The target was a DUF5606 domain-containing protein.

Target sequence: MSLEKILSISGKPGLYVLKVQTRTGFVAESLLDGKKITVSLKSNVSLLSEISIYTYESEKPLAEIMQNIAKRENNGQTISHKEDNATLLSYFREVLPEYDEERVYASDVKKIVSWYNTLQEKGLLVADAPAVAEEDTTPTTEEVVAEKAKAPAKKAKAKKE

Starting nanobody, numbered sequentially along its chain: QVQLQESGGGLVQAGGSLRLSCAASGRDVSRKILGWFRQAPGKEREFVAAIRGPLGITYDADSVKGRFAISRDNAKNTVYLQMNSLKPEDTAVYYCAAGVPFLHENFLENFDYWGQGTQVTVSS

A model of the two together, with the target as the first chain:
């Protein structure tokens, strides 16, 4: 499923669905309680489709990472965001072995897994379009296997909490 | 890699207007945050304005709020800075920058790509 209508709004819990876009803002509906709010273009809002996660080489779109998690979990729920930092970072190293451990924190991984589980529960996150999977099938598989050769978790585990 | 090319700088009298352009190209440039920073002689580089995402969310530094407007042409991956009511203290080299829209609101630390800069000089 595309993340093109899924929003994260600063200072507000949970995720939102974009309902109406206007010239000065938009209307969003909470996935937590279904209530609608009006948000201005000056608000700190991110579409999940625009978010990327740092890797040592560059970055990867969050949508691609969500697809990797879905593939790993057979389209089911993943680990809880309530796991300790070491567990979350170790899990993320398996999902994205090339992630930049100096720029991606345990708190970021908490958001990623929490958002994944929320979207999966709401039926809004089905494995990404088959065309994307077809393009990356071979390289993605090889990258997952290679991730076991590296364990620089010391830097990632130095984060608070 | 992302490449950024600024244009539109020059000399203008106080009270005047100027429009800067920045053409962005490269990998995933359509998904980057695009923005403007400036650096006056002897000062640290400071944030001016940024625009992000297909929703067109904008951010303005307090020092230029109400006078500068950032906009974007998504089809051309070009960002513009319309500068009105210019003051001598706006004199600086203006840099276009591109950043990764990461999970946090603190996007200002994530501008990894920079243009060469364009000089704006505001005479009194």
């Amino acid at each position: 499923m595309s993340l093109e209508k899924i929003l994260s709004i600063s200072g507000k819990p949970g995720l939102y669905v974009l309902k109406v876009q206007t010239r000065t803002g938009f209307v969003a509906e909470s996935l937590l309680d279904g209530k609608k709010i009006t948000v201005s273009l000056k608000s700190n809002v991110s579409l999940l489709s625009e978010i990327s996660i740092y890797t040592y080489e560059s970055e990867k779109p969050l949508a691609e990472i969500m697809q990797n998690i879905a593939k790993r979990e057979n389209n089911g729920q993943t680990i809880s965001h309530k796991e300790d930092n070491a567990t979350l970072l170790s899990y993320f190293r398996e999902v994205l072995p090339e992630y930049d451990e100096e720029r991606v924190y345990a708190s970021d991984v908490k958001k990623i897994v929490s958002w994944y589980n929320t979207l999966q529960e709401k039926g809004l996150l089905v494995a990404d379009a088959p065309a994307v999977a077809e393009e990356d099938t071979t390289p993605t598989t090889e990258e997952v296997v290679a991730e076991k050769a590296k364990a620089p978790a010391k830097k990632a585990k130095a984060k608070k909490e | 890699q992302v490449q950024l090319q600024e244009s539109g700088g020059g000399l203008v009298q106080a009270g005047g207007s100027l429009r800067l352009s920045c053409a962005a190209s490269g990998r995933d440039v359509s998904r980057k945050i695009l923005g403007w920073f400036r650096q006056a002689p002897g000062k640290e580089r400071e944030f001016v304005a940024a625009i992000r995402g297909p929703l067109g969310i904008t951010y303005d530094a307090d020092s230029v709020k109400g006078r500068f407007a950032i906009s974007r042409d998504n089809a051309k991956n070009t960002v513009y800075l319309q500068m009105n009511s210019l003051k001598p203290e706006d004199t600086a080299v203006y840099y276009c920058a591109a950043g990764v829209p990461f999970l946090h609101e603190n996007f200002l630390e994530n501008f990894d790509y920079w243009g060469q800069g364009t000089q704006v000089t505001v005479s009194s």

All structures were computer models, and all effects on binding were predicted from them rather than measured.

## Variant 1: R52V

In the binder's CDR2, R52 hydrogen-bonded to target S46 and formed a salt bridge with target E50. Relative to the starting design, R52V greatly lowered predicted affinity. No reliable pose emerged, but valine presumably lacked the reach and polarity to replace arginine. The starting design remained the incumbent, the best so far.

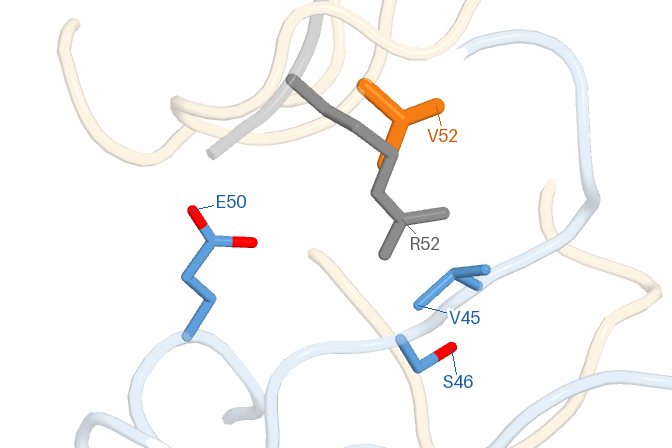
R52V is shown near target V45, S46 and E50, with the old side chain gray, the new orange and target residues blue. These views use one predicted model apiece and draw its polar contacts as dashes; a bond that most other predictions lack is treated as absent in the text.

## Variant 2: N110D

N110, in CDR3, lay against target Y54 and hydrogen-bonded to it. The N110D variant was expected to bind about as well as the incumbent and was not retained. Aspartate kept the hydrogen bond, and losing the packing and binder D112's bond to the same tyrosine apparently cost little.

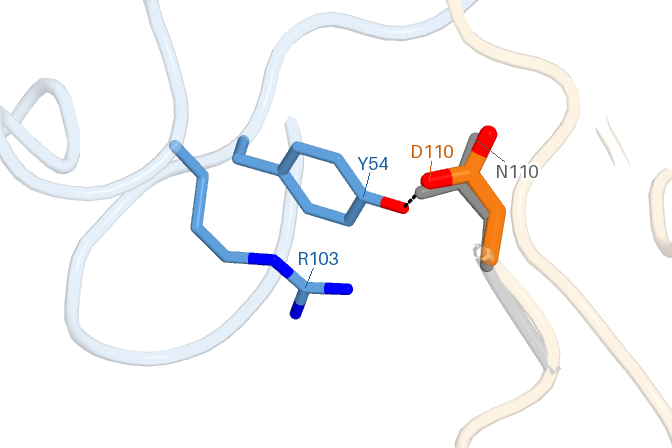
N110D is shown beside target Y54 and R103, with the old binder superimposed on the new pose.

## Variant 3: F102Y/E109K

In CDR3, F102 rested against target I53, Y54, V104 and D108, while E109 grazed target R103. In terms of predicted binding, F102Y/E109K was an improvement, and it became the incumbent. Y102 gave up target V104 but added a hydrogen bond to target D108. K109 remained peripheral, and binder D112 lost its bond to target Y54. The new hydroxyl plausibly explained the gain, although neither substitution was tested alone.

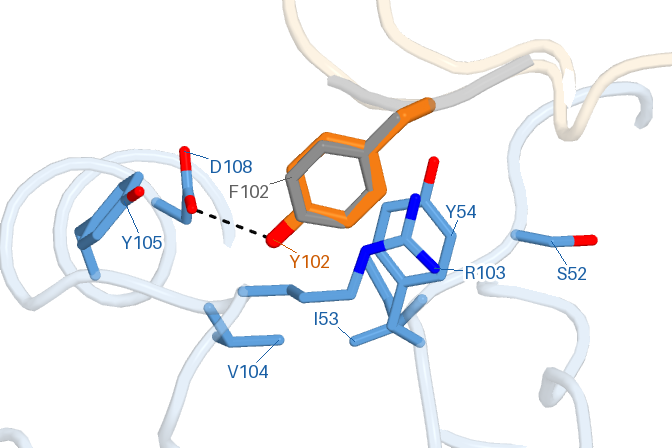
F102Y is shown among target I53, Y54, V104 and D108.

## Variant 4: L55Y

L55Y enlarged a CDR2 side chain that touched target F26 and L47. Predicted binding was about the same, and leucine was kept. Tyrosine preserved both contacts and also reached target L18 and Q21, suggesting that covering more surface here offered little benefit.

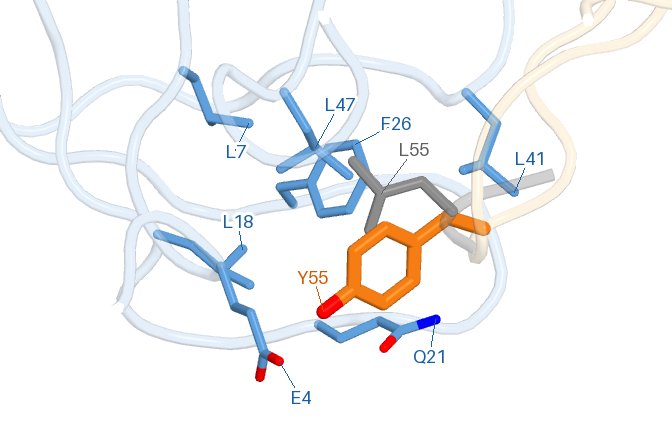
L55Y is shown with target L18, Q21, F26 and L47.

## Variant 5: R52A/L55F/L103R

Binder R52 bonded to target S46, L55 touched target F26 and L47, and CDR3's L103 nestled among target I51, I53, D108, I112 and W115. With R52A/L55F/L103R, computed affinity fell far below the incumbent's. The binder could not be placed with confidence. Removing R52's polar group and introducing charge into a largely hydrophobic patch were both plausible causes.

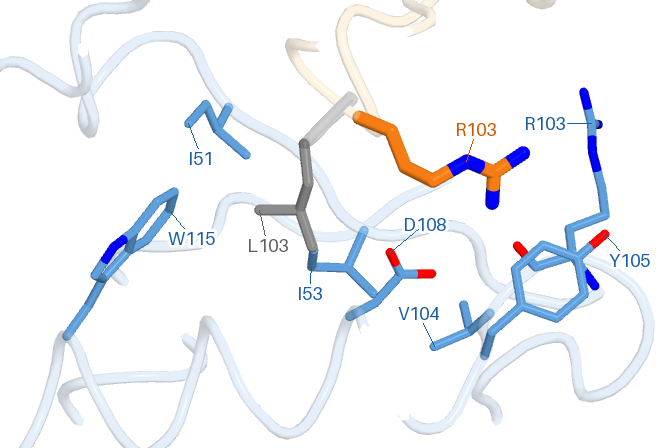
L103R is shown on the earlier design's pose, near target I51, I53, D108 and W115.

## Variant 6: V100L

V100, in CDR3, contacted target S52, Y54 and E59. The V100L variant was expected to bind less tightly than the incumbent. Leucine touched the same residues, while binder L103 gained a backbone hydrogen bond to target K111 and binder R31 lost its bond to the target E50 backbone. This exchange did not clearly explain the decline.

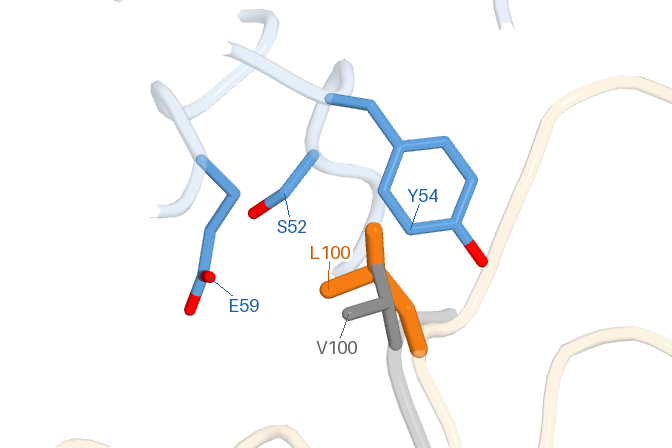
V100L is shown against target S52, Y54 and E59.

## Variant 7: R31N/G53Y/N110F

In CDR1, R31 hydrogen-bonded to target S52 and the backbone of target S49, E50 and I51, and lay against target E50 and P61. CDR2's G53 brushed target E50, and N110 bonded to target Y54. For predicted binding, R31N/G53Y/N110F was a step backward. N31 made no stable contact, Y53 remained marginal, and F110 leaned on target Y54 without a hydrogen bond. Loss of the arginine's network probably contributed.

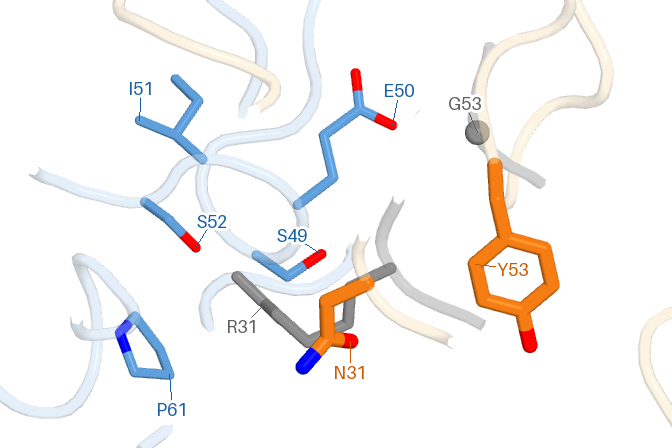
R31N and G53Y are shown near target S49, E50, I51, S52 and P61.

## Variant 8: R52Y/Y102R

R52Y/Y102R replaced both the arginine bonded to target S46 and the tyrosine engaging target I53, Y54 and D108. This variant was predicted to bind far worse. No dependable pose was found, so the loss of CDR2 hydrogen bonding and of CDR3 aromatic packing remained possible explanations that could not be separated.

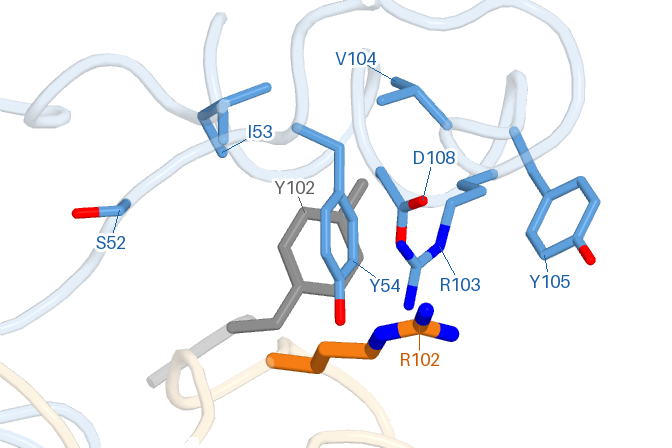
Y102R is shown on the earlier design's pose, beside target I53, Y54 and D108.

## Variant 9: R31N

R31N alone shortened the side chain that bonded along target S49 to S52 and touched target P61. Relative to the incumbent, modelled affinity was lowered. N31 again found no lasting partner, suggesting that asparagine, although a hydrogen-bond donor, was too short to reach this stretch.

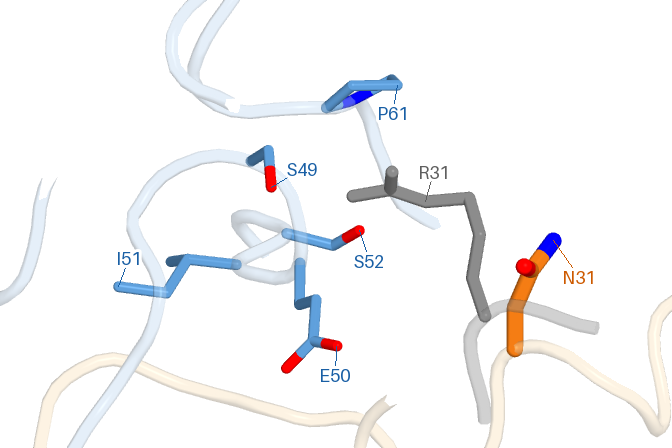
R31N is shown with target S49, E50, I51, S52 and P61.

## Variant 10: Y59I/D112P

CDR2's Y59 lightly touched target S43 and N44, while CDR3's D112 formed a salt bridge with target R103. The Y59I/D112P variant was expected to bind much less tightly than the incumbent. Its placement was uncertain. Proline removed the charge and may have distorted the loop, although a cost from Y59I could not be excluded.

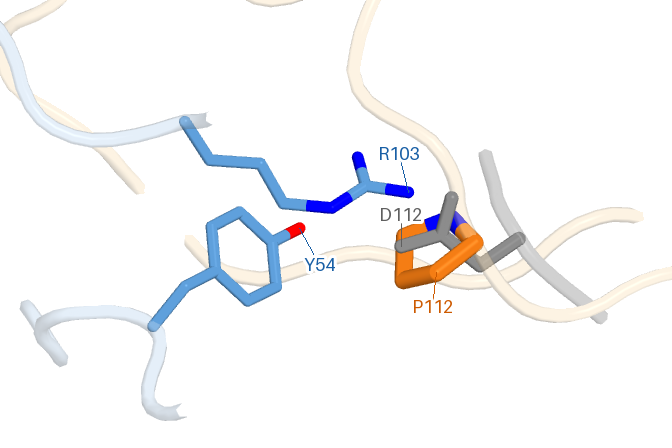
D112P is shown near target Y54 and R103.

## Variant 11: Y59L/P101G/D112N

This variant again altered Y59, near target S43 and N44, and D112, paired with target R103. It also changed CDR3's P101, which touched target E50 and bonded backbone to backbone with target S52. In terms of computed binding, Y59L/P101G/D112N was a setback.

The pose shifted, and L59 and N112 held no steady contacts. G101 bonded to the backbones of target E50 and S52, but binder R31 lost its bonds to those of target S49 and E50. The missing salt bridge and glycine's flexibility may both have mattered.

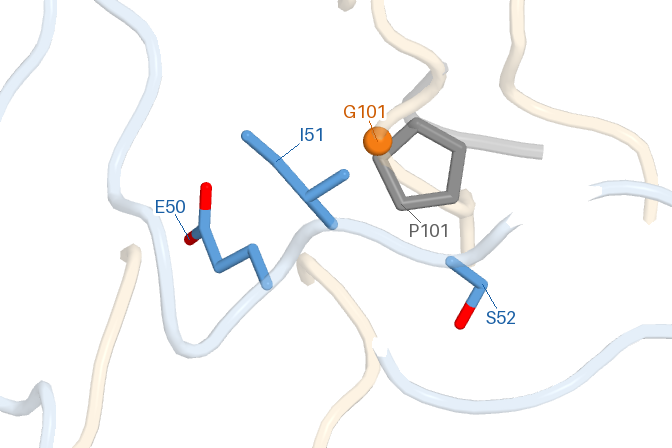
P101G is shown beside target E50, I51 and S52.

## Variant 12: I57N/V100L/P101A

CDR2's I57 rested on target L41, while binder V100 touched target S52, Y54 and E59, and P101 engaged target E50 and S52. I57N/V100L/P101A was predicted to bind better and became the incumbent.

N57 still touched target L41 and added hydrogen bonds to the backbone of target S43 and V45, while L100 and A101 preserved their predecessors' contacts. Binder R52 gained a bond to target N44 and L103 engaged target K111, although R31 lost its bonds to the target S49 and E50 backbone. The new amide offered a likely explanation, particularly as V100L alone had been unfavorable, but its effect was not isolated.

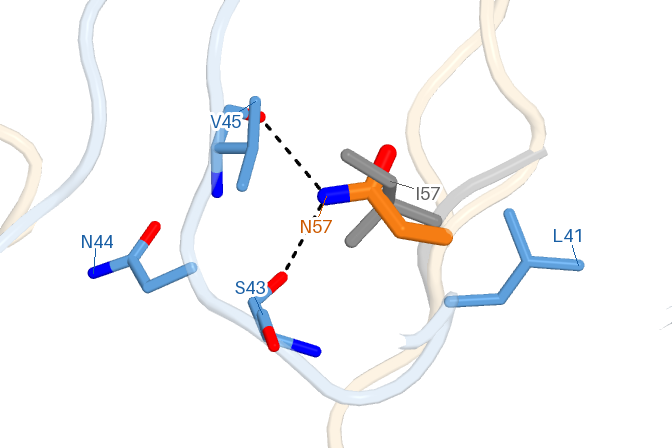
I57N is shown with target L41, S43, N44 and V45.

## Variant 13: P54I

P54, in CDR2, sat against target L47 and E50. P54I raised predicted affinity above the incumbent's and was carried forward. Isoleucine kept both contacts, and the backbones of binder I54 and L55 now hydrogen-bonded to target E50. Binder R52 lost its salt bridge to that glutamate but, with L55, gained packing against target V45. Proline lacks a backbone NH, so supplying one probably helped the loop engage the carboxylate.

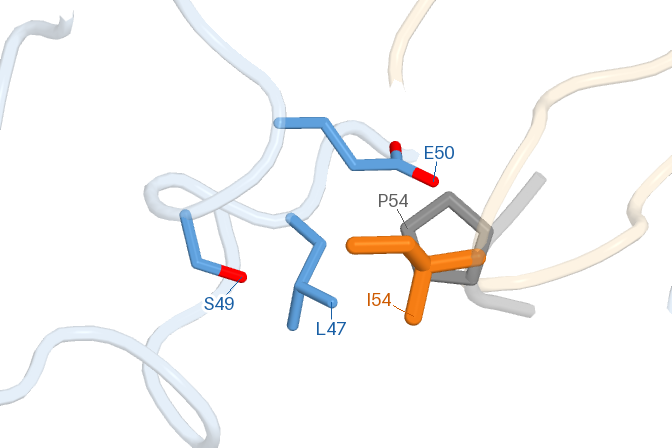
P54I is shown near target L47, S49 and E50.

## Variant 14: F107E/N110G

In CDR3, F107 had no persistent target contact, whereas N110 bonded to target Y54. The F107E/N110G variant was expected to bind less tightly than the incumbent. E107 only grazed target N44, G110 scarcely reached target Y54 and R103, and binder L103 lost its packing against target K111. The missing hydrogen bond or a less ordered loop could have been responsible.

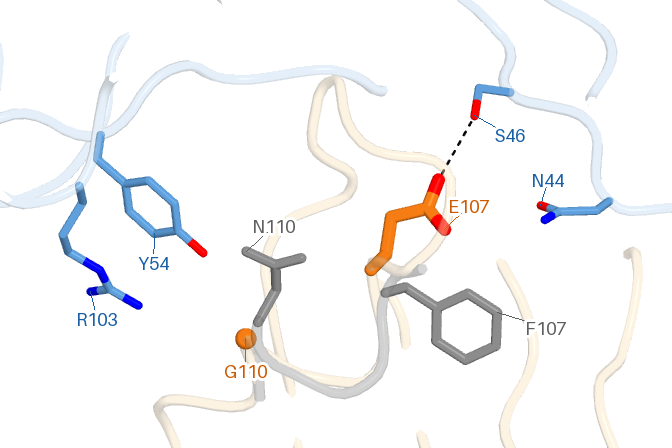
F107E and N110G are shown with target N44, S46, Y54 and R103.

## Variant 15: G99N

G99N added a side chain at a CDR3 position with no stable target contact. For predicted binding, it was a large step backward. N99 found no partner either, while neighboring L100 lost contact with target S52 and Y54, and binder R52 lost packing against target V45. New binder contacts with target Q21 and Y105 evidently did not compensate. Glycine may have permitted a loop shape that asparagine disturbed.

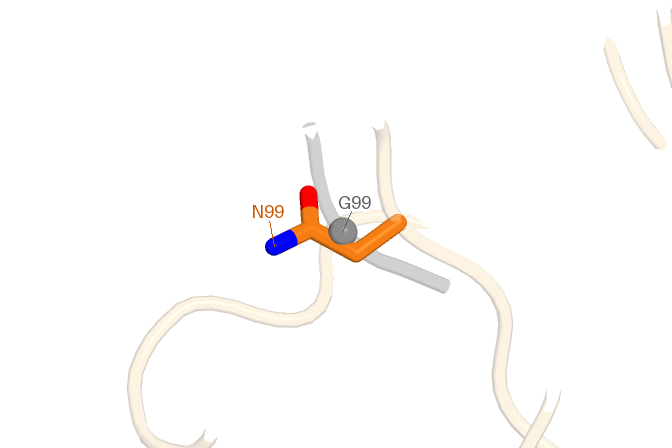
G99N is shown with no target residue close enough to be drawn.

## Variant 16: R52K

By this stage, binder R52 hydrogen-bonded to target N44, S46 and the V45 backbone, and lay against the latter two residues. The R52K variant was predicted to bind worse. Lysine kept the bonds to target V45 and S46 but lost the packing and the bond to target N44. Positive charge alone thus seemed a poor replacement for arginine's broad guanidinium group.

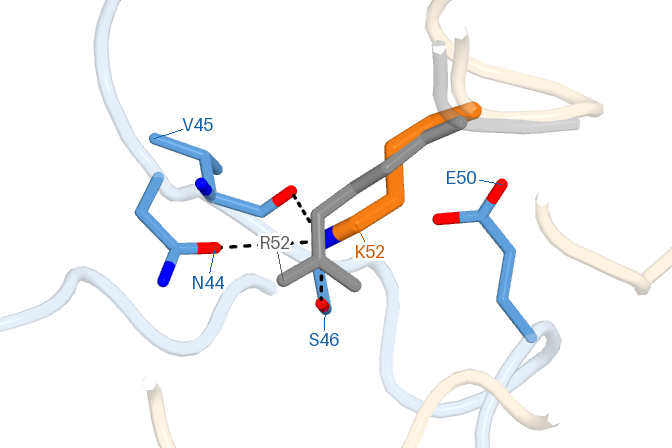
R52K is shown beside target N44, V45, S46 and E50.

## The resulting design and the target's preferences

The best design was variant 13, carrying P54I/I57N/V100L/P101A/F102Y/E109K. It was predicted to bind far better than the starting nanobody, through a confidently modelled interface.

Final sequence: QVQLQESGGGLVQAGGSLRLSCAASGRDVSRKILGWFRQAPGKEREFVAAIRGILGNTYDADSVKGRFAISRDNAKNTVYLQMNSLKPEDTAVYYCAAGLAYLHENFLKNFDYWGQGTQVTVSS

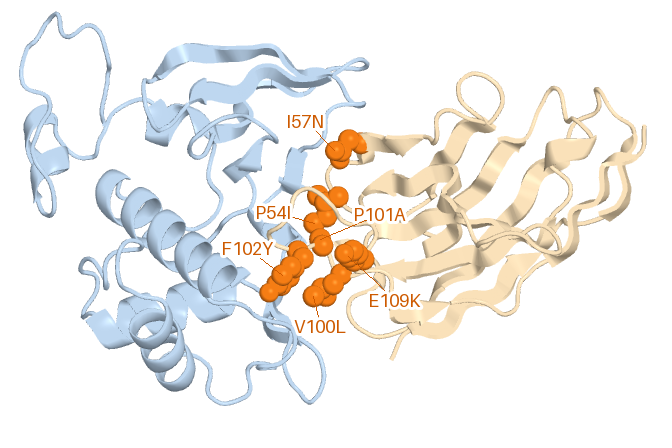
The final complex is shown with the target pale blue, the binder pale orange and the substituted side chains as orange spheres.

In CDR2, the predictions favored hydrogen-bond donors facing target S43 to E50: arginine at 52, a backbone NH at 54, as isoleucine provided, and probably asparagine at 57. Position 55 accepted leucine or tyrosine. In CDR1, they favored the long R31 side chain reaching target E50 and S52.

In CDR3, the favored arrangement placed hydrophobic L103 among target I51, I53, I112 and W115, the hydroxyl-bearing Y102 beside target D108, a hydrogen-bonding residue at 110 against target Y54, and acidic D112 opposite target R103. These preferences rested largely on combined substitutions and were therefore less certain.

The predictions argued against replacing binder R52, even with lysine, shortening R31, enlarging G99 or introducing V100L alone. More tentatively, they disfavored arginine at binder positions 102 and 103 and proline at 112.